Mutations in a minibinder against ribosomal protein eS24

Target, small ribosomal subunit protein eS24 from a Thermoprotei archaeon: MALNLYNFRRETRGIAMAEAVKTEFKIEILKERDNQLLERKELELIVHHFARGTPRVYDVRQYLASQFKVDINTVYIRKMITEFGVGRSRAEVHIYRSPERARKVEPLHIILKNLPPEERKKKLEELRRSKT

Starting binder, 91 residues: SNSPLMKLYEVLMSMLKRDMKGIMKVINNPKYSKKEKKEIIQNSSGYDEDDIEIPIILIEILLEDPEISEEKKEELRKIKKQLKEVKKLLQ

Computed backbone of the complex, before any changes:
């Protein structure tokens, strides 16, 4: 459980419990790697959503940006797999040093997945019109 | 050319070939009912509707690009057909 990281667990647990009361989520970091070449952090997380259904990718993205105090345009959810009957999901997340770096490195289909539906539709229409 | 569309092709095909190989094994397994196939694919791959719809639209855009060879377009059409099978199953 809170392994390790006695310090990390205590800080994370305290914040996560308060956030669960306010925000619908509690985040548990399973793995974290700093990829200096691509200028991003790579995280494997558990998102606890309790009695609520699977959260939308954008909602988790907003929460993570707030918790890590980074620009939302640096945060990307690559995959989120929900464990049935347990109210939690496993997520793979990239957090880039800057939005410009994310746009250059993160694959377009992941960028699109992380947009709100209306914005995604607009982006796809723009891409279709700009084809060469 | 190093157009955004060629980069898109390379990344998208690399990901989809890997993902569809496993998913199609489940779809083509006669031991599973439709319900079981749906559960296995959702639980093991994490594919949701957006993981299907976005690639389909991107493939359609790539198919309209004259710079992409017919050989590559045939690969895109094969993957698109597979994605449509998954979409039908998950509906």
């Amino acid at each position: 459980m809170a392994l390790n990281l006695y310090n990390f667990r205590r800080e994370t647990r305290g914040i996560a419990m308060a956030e669960a009361v306010k925000t619908e989520f509690k985040i548990e970091i399973l793995k974290e790697r700093d990829n200096q070449l691509l200028e991003r952090k790579e995280l494997e997380l558990i998102v606890h959503h309790f009695a609520r259904g699977t959260p939308r990718v954008y909602d988790v993205r907003q929460y993570l940006a707030s918790q890590f105090k980074v620009d939302i345009n640096t945060v990307y959810i690559r995959k989120m797999i929900t464990e049935f009957g347990v109210g939690r999901s496993r997520a793979e997340v990239h957090i880039y040093r800057s939005p410009e770096r994310a746009r250059k490195v993160e694959p377009l289909h992941i960028i699109l997945k992380n947009l709100p539906p209306e914005e995604r539709k607009k982006k796809l229409e723009e891409l279709r019109r700009s084809k060469t | 050319s190093n157009s955004p569309l060629m980069k898109l092709y390379e990344v998208l095909m690399s990901m989809l070939k890997r993902d569809m190989k496993g998913i199609m094994k489940v779809i083509n397994n006669p031991k599973y009912s439709k319900k079981e196939k749906k559960e296995i694919i959702q639980n093991s791959s994490g594919y949701d509707e957006d993981d299907i719809e976005i690639p389909i639209i991107l493939i359609e855009i790539l198919l309209e690009d004259p710079e992409i060879s017919e050989e590559k377009k045939e690969e895109l059409r094969k993957i698109k057909k597979q994605l449509k099978e998954v979409k039908k199953l998950l509906q």

The site is a largely helical stretch near the target's C-terminus, where leucines L108, L112, L124 and L127 lie among H109 and the basic residues K113, R120, R128 and K131. Binder helix 3 sets I54, I57, L58 and I61 against this surface, while its D50, D51 and E64 form salt bridges with target R120, K113 and K131, respectively. Helix 1 adds nonpolar side chains to the interface, and helix 2 reaches target F84. All structures and binding effects here are computed, and none has been tested by experiment. Each variant is built on, and compared with, the working design, meaning the best one so far.

Variant 1. The binder is modified through I54V, and its predicted affinity for the target falls. I54, on helix 3, rests against target H109, L112, K113 and R120. Valine is one carbon smaller and may fill that space less well, but the variant cannot be placed reliably on the target, so its contacts are unknown. I54 stays.

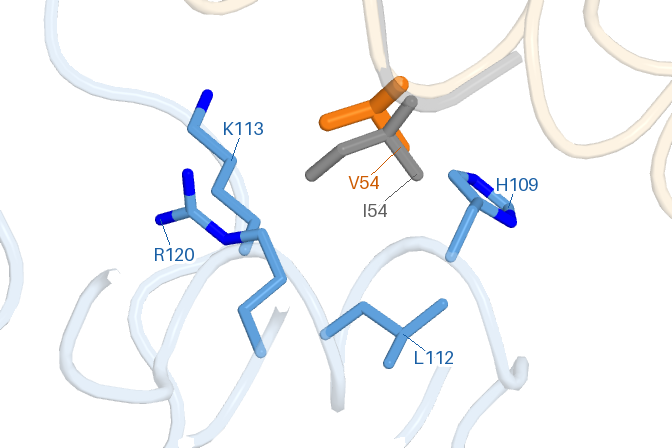
I54V laid onto the earlier design's pose beside target H109, L112, K113 and R120, with the old side chain gray, the new one orange and target residues blue. The close-ups each come from a single predicted structure, whose polar contacts are dashed; the discussion ignores those that don't recur across predictions.

Variant 2. Basically, I57E pushes predicted binding upward. This helix 3 position lies against target L124 both before and after, so the contacts do not explain the gain. One possibility is that a negative charge suits the basic surroundings while the glutamate's methylene groups preserve the packing. I57E enters the working design.

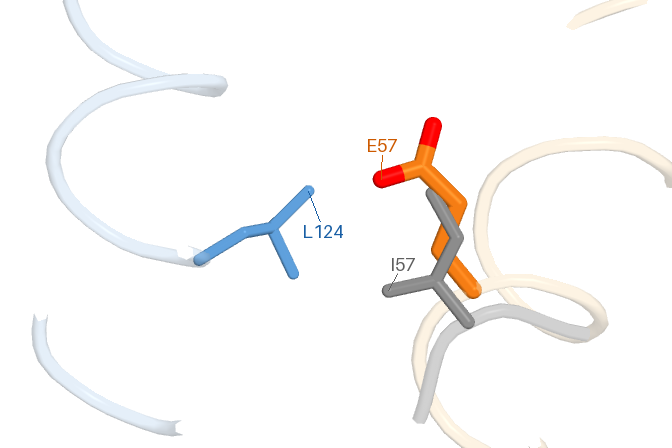
I57E beside target L124.

Variant 3. The modelled interaction made by the P55F variant gains strength over the working design. P55 has no stable partner, whereas F55 sits against target H109. Elsewhere, binder E64 gains a salt bridge to target R128, binder D50 loses its bridge to R120, and binder L58 leaves H109. The gain may come from an aromatic ring meeting the histidine, from removing a proline within helix 3, or both. P55F is carried forward.

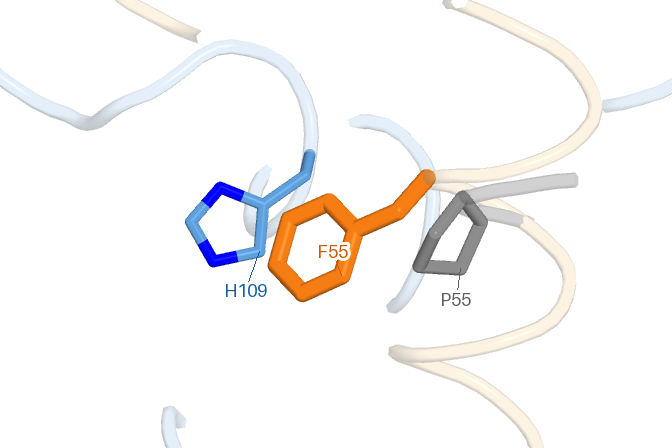
P55F beside target H109.

Variant 4. With D50E, the predicted affinity of the binder stays where it was. D50, on helix 3, now makes no consistent contact. The longer glutamate reaches target K113 and R120 and forms a salt bridge with R120. Exposed ion pairs often return little more than the cost of displacing water, which may be why these contacts bring no clear benefit. The mutation is not adopted.

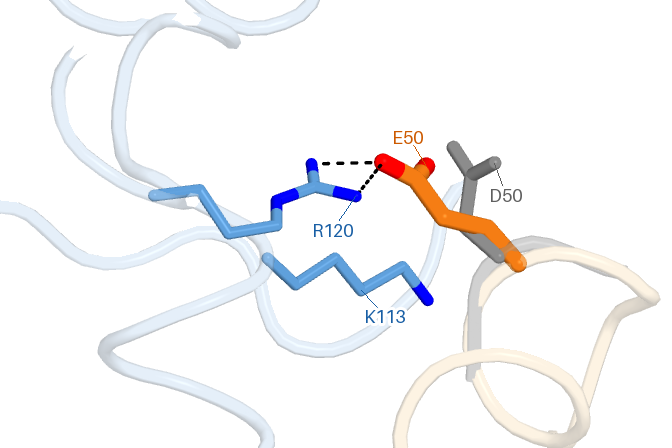
D50E with target K113 and R120.

Variant 5. Once Q42Y is made, the binder is expected to grip the target about as tightly as the working design does. Q42, on helix 2, only grazes target I81, a strand residue. Tyrosine packs against I81 and hydrogen-bonds to the backbone of target M80 and T82. The unchanged outcome suggests that this patch contributes little, and Q42 stays.

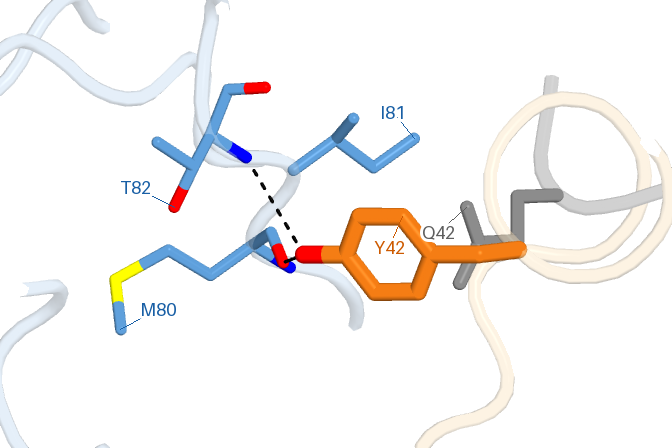
Q42Y with target M80, I81 and T82.

Variant 6. L58E, by prediction, leaves the binder holding the target far less tightly. L58, on helix 3, meets target L112. The glutamate still contacts L112 and both touches and hydrogen-bonds to target H109, while the binder shifts and its E57 pairs with target R120. These polar gains probably cannot repay the cost of putting a carboxylate against a leucine surface. L58 is retained.

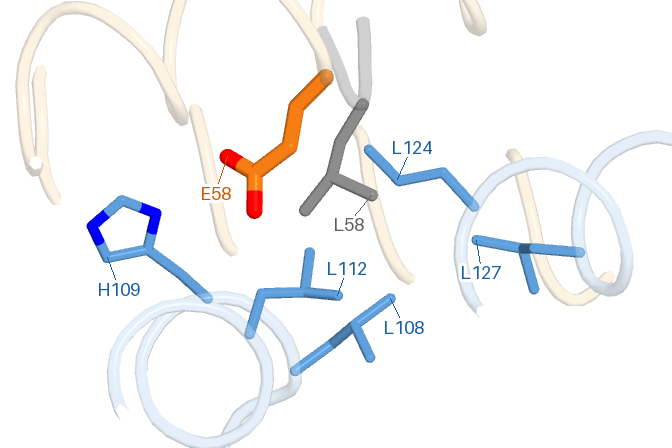
L58E among target L108, H109, L112, L124 and L127.

Variant 7. The binder is altered through L58K, and its computed affinity falls sharply. The leucine contact with target L112 is gone and the binder docks differently, with K58 forming a salt bridge to target E125 but lying near the like charge of R128. Since either charge does badly here, the position appears to need a nonpolar side chain. The working design is unchanged.

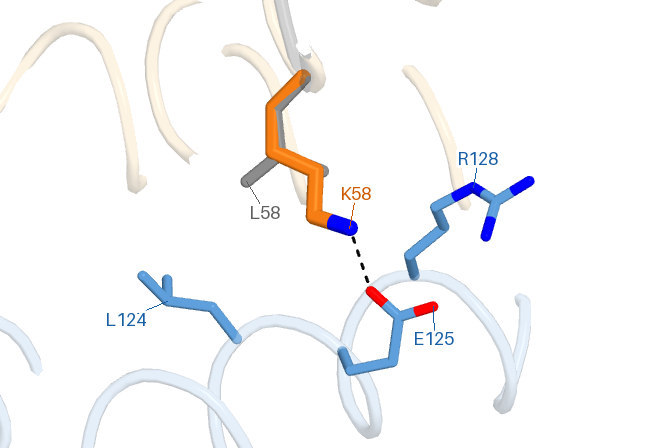
L58K, with the old binder laid onto the new pose, near target L124, E125 and R128.

Variant 8. In short, I54N pushes modelled binding far downward. Isoleucine spans target H109, L112, K113 and R120, while asparagine keeps packing only against L112 and makes a hydrogen bond to R120. A small polar amide seems a poor substitute for that broad hydrophobic contact. The mutation is dropped.

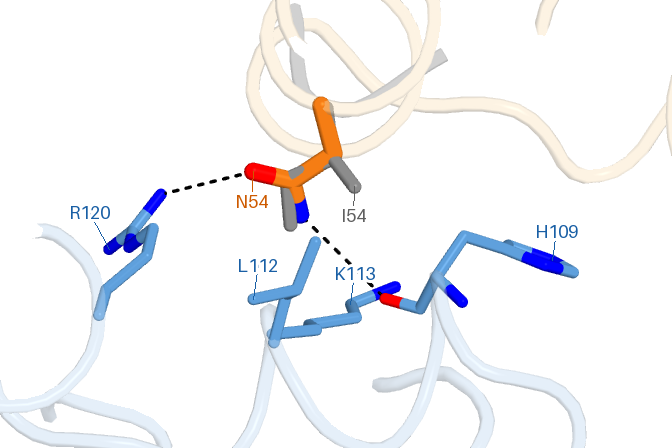
I54N with target H109, L112, K113 and R120.

Variant 9. The interaction made by the Q42E variant is predicted to keep the strength of the working design. Glutamate brushes target I81 just as glutamine does, and binder L5 loses its contact with target K131. Neither the added charge nor that loss has an evident net effect, and Q42 remains.

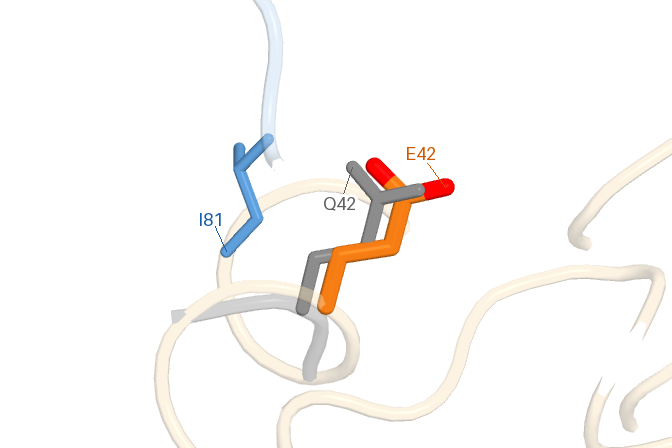
Q42E beside target I81.

Variant 10. With D51E/E57V/I61D, the computed affinity for the target falls steeply. All three positions are on helix 3. In the working design, D51 forms a salt bridge with target K113, E57 lies on L124, and I61 fits against L124, L127 and R128. The variant has no dependable docked structure to compare. An aspartate facing two leucines is a plausible cause, but the three effects cannot be separated. None of the mutations is kept.

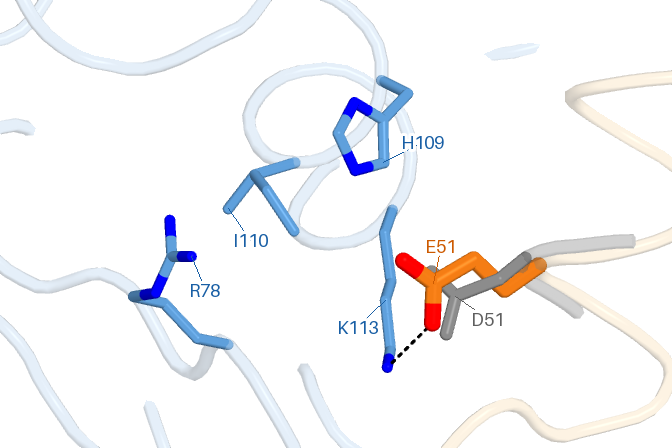
D51E with target R78, H109, I110 and K113.

Variant 11. Once L58V is made, the binder is expected to grip more loosely than the working design does. Leucine packs against target L112, whereas the shorter valine only skims L112 and L124. The loss is smaller than with glutamate or lysine, suggesting that nonpolar character helps but reach matters too. Valine's lower helix propensity may also contribute. L58 stays.

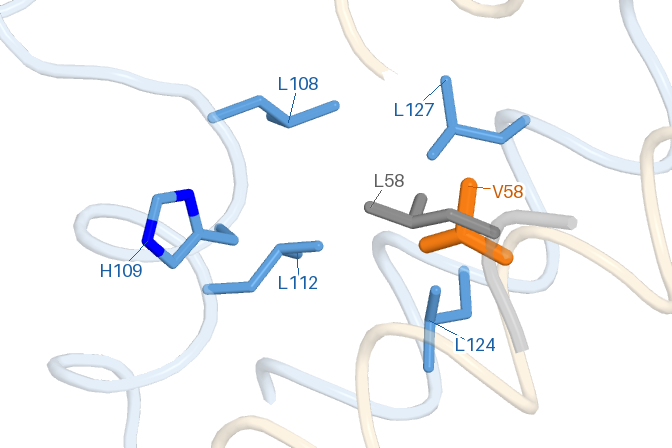
L58V among target L108, H109, L112, L124 and L127.

Variant 12. I54V, now on a design carrying E57 and F55, is predicted to leave the binder bound less tightly. Valine holds on to target H109 and L112 but loses K113 and R120, while binder K35 picks up target F84. This supports the idea that isoleucine's extra carbon is needed to reach the two basic side chains. I54 is kept again.

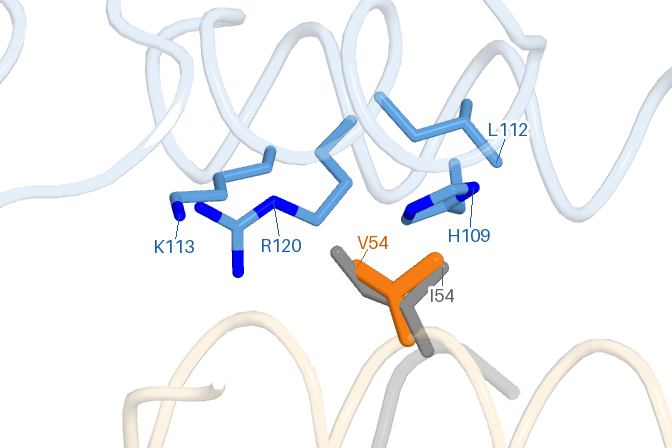
I54V with target H109, L112, K113 and R120.

Variant 13. The binder is changed through D19P/D50E/V86A, and its predicted affinity rises. Unlike the aspartate, E50 lies against target K113 and R120 and forms a salt bridge with R120. Position 19 on helix 1 and position 86 on helix 4 have no lasting target contact before or after. D50E alone makes the same contacts without a gain in variant 4, so they do not suffice as an explanation. D19P or V86A may act through the binder's fold, with or without help from E50. All three join the working design.

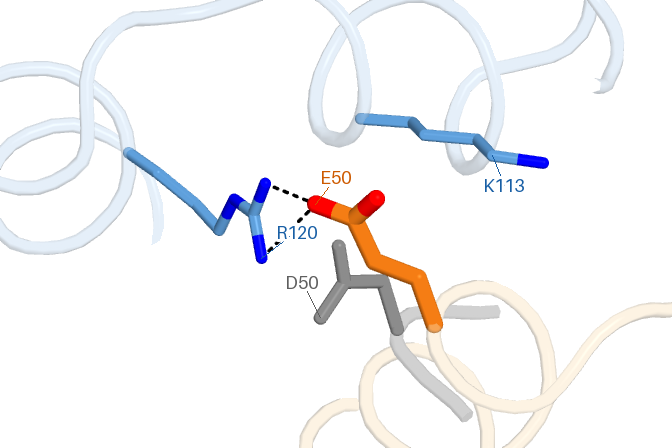
D50E beside target K113 and R120.

Variant 14. Basically, Q42E moves predicted binding nowhere on this new background. Q42 makes glancing contact with target K79 and I81, and glutamate settles against neither, despite the lysine's opposite charge. The mutation is set aside.

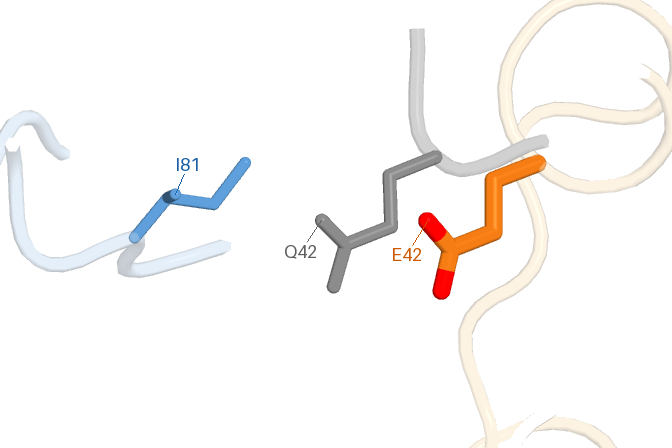
Q42E with target I81.

Variant 15. The modelled interaction of the V11P/S14D/Q42E variant matches the working design in strength. Positions 11 and 14, on helix 1, have no regular target partner in either design. E42 now rests on target I81, and binder M15 gains a contact with target P107. Closer contact with I81 again comes without a net gain, and the working design stands.

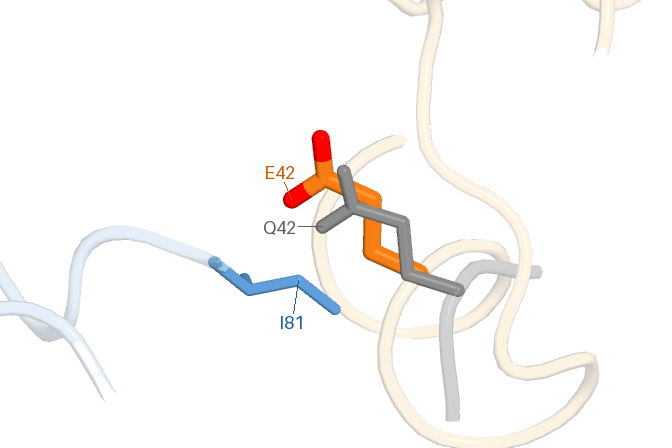
Q42E next to target I81.

Variant 16. With L8F/Y47H/F55Y, the predicted affinity falls a long way. On helix 1, F8 turns a faint contact with target L108 into firm packing. In a binder loop, H47 loses the light touch that Y47 has on target H109. Y55 still lies against H109 and adds a hydrogen bond to it. These contacts do not account for so large a loss, and no single mutation can be blamed. All three are discarded.

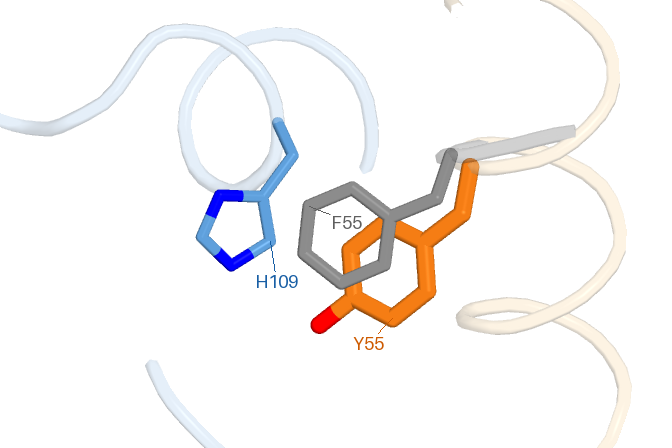
F55Y beside target H109.

Variant 17. Once V11P is made by itself, the binder is expected to hold the target about as tightly as the working design does. Neither residue engages the target consistently, though binder P4 gains a contact with target T132. Proline often disrupts helices, yet it carries no clear binding penalty here or in variant 15. V11 stays.

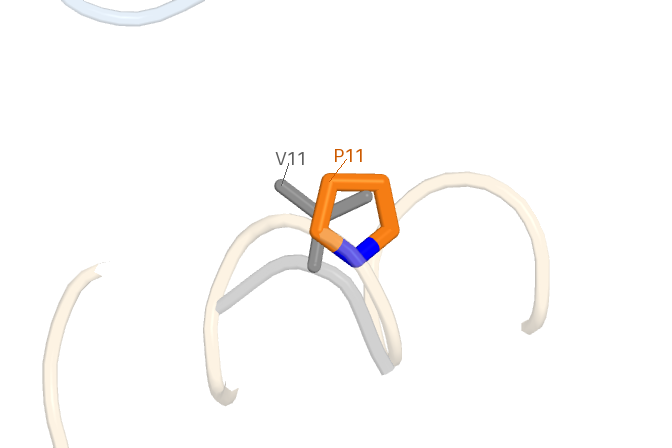
V11P, with no target residue close enough to be drawn.

The best design overall is variant 13, which carries D19P/D50E/P55F/I57E/V86A and is predicted to bind far better than the starting binder. Its interface is modelled with confidence.

Final sequence: SNSPLMKLYEVLMSMLKRPMKGIMKVINNPKYSKKEKKEIIQNSSGYDEEDIEIFIELIEILLEDPEISEEKKEELRKIKKQLKEAKKLLQ

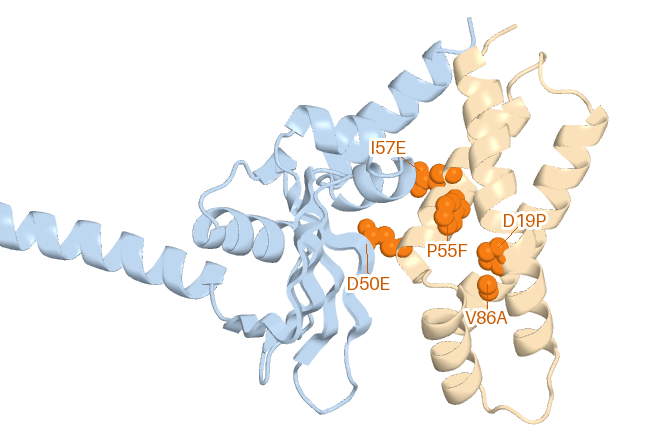
The whole final complex, with the target pale blue, the binder pale orange and the side chains that differ from the start as orange spheres.

The predictions favor a binder whose helix 3 presents a hydrophobic strip edged with acidic residues. The strip has isoleucine at 54 against target H109, L112, K113 and R120, phenylalanine at 55 against H109, and leucine at 58 against L108 and L112. Isoleucine at 61 covers target L124, L127 and R128, though it is never mutated alone. From helix 1, M15 adds another contact with target H109.

Along the edge, binder D48 and D51 pair with target K113, E50 with R120, and E64 with R128, while glutamate is preferred to isoleucine at 57, beside target L124. The substitutions tried at binder positions 11 and 42 make little computed difference. The predictions argue against shortening I54 or L58, making 54 polar, or putting either charge at 58, even when the replacement offers a new hydrogen bond or salt bridge.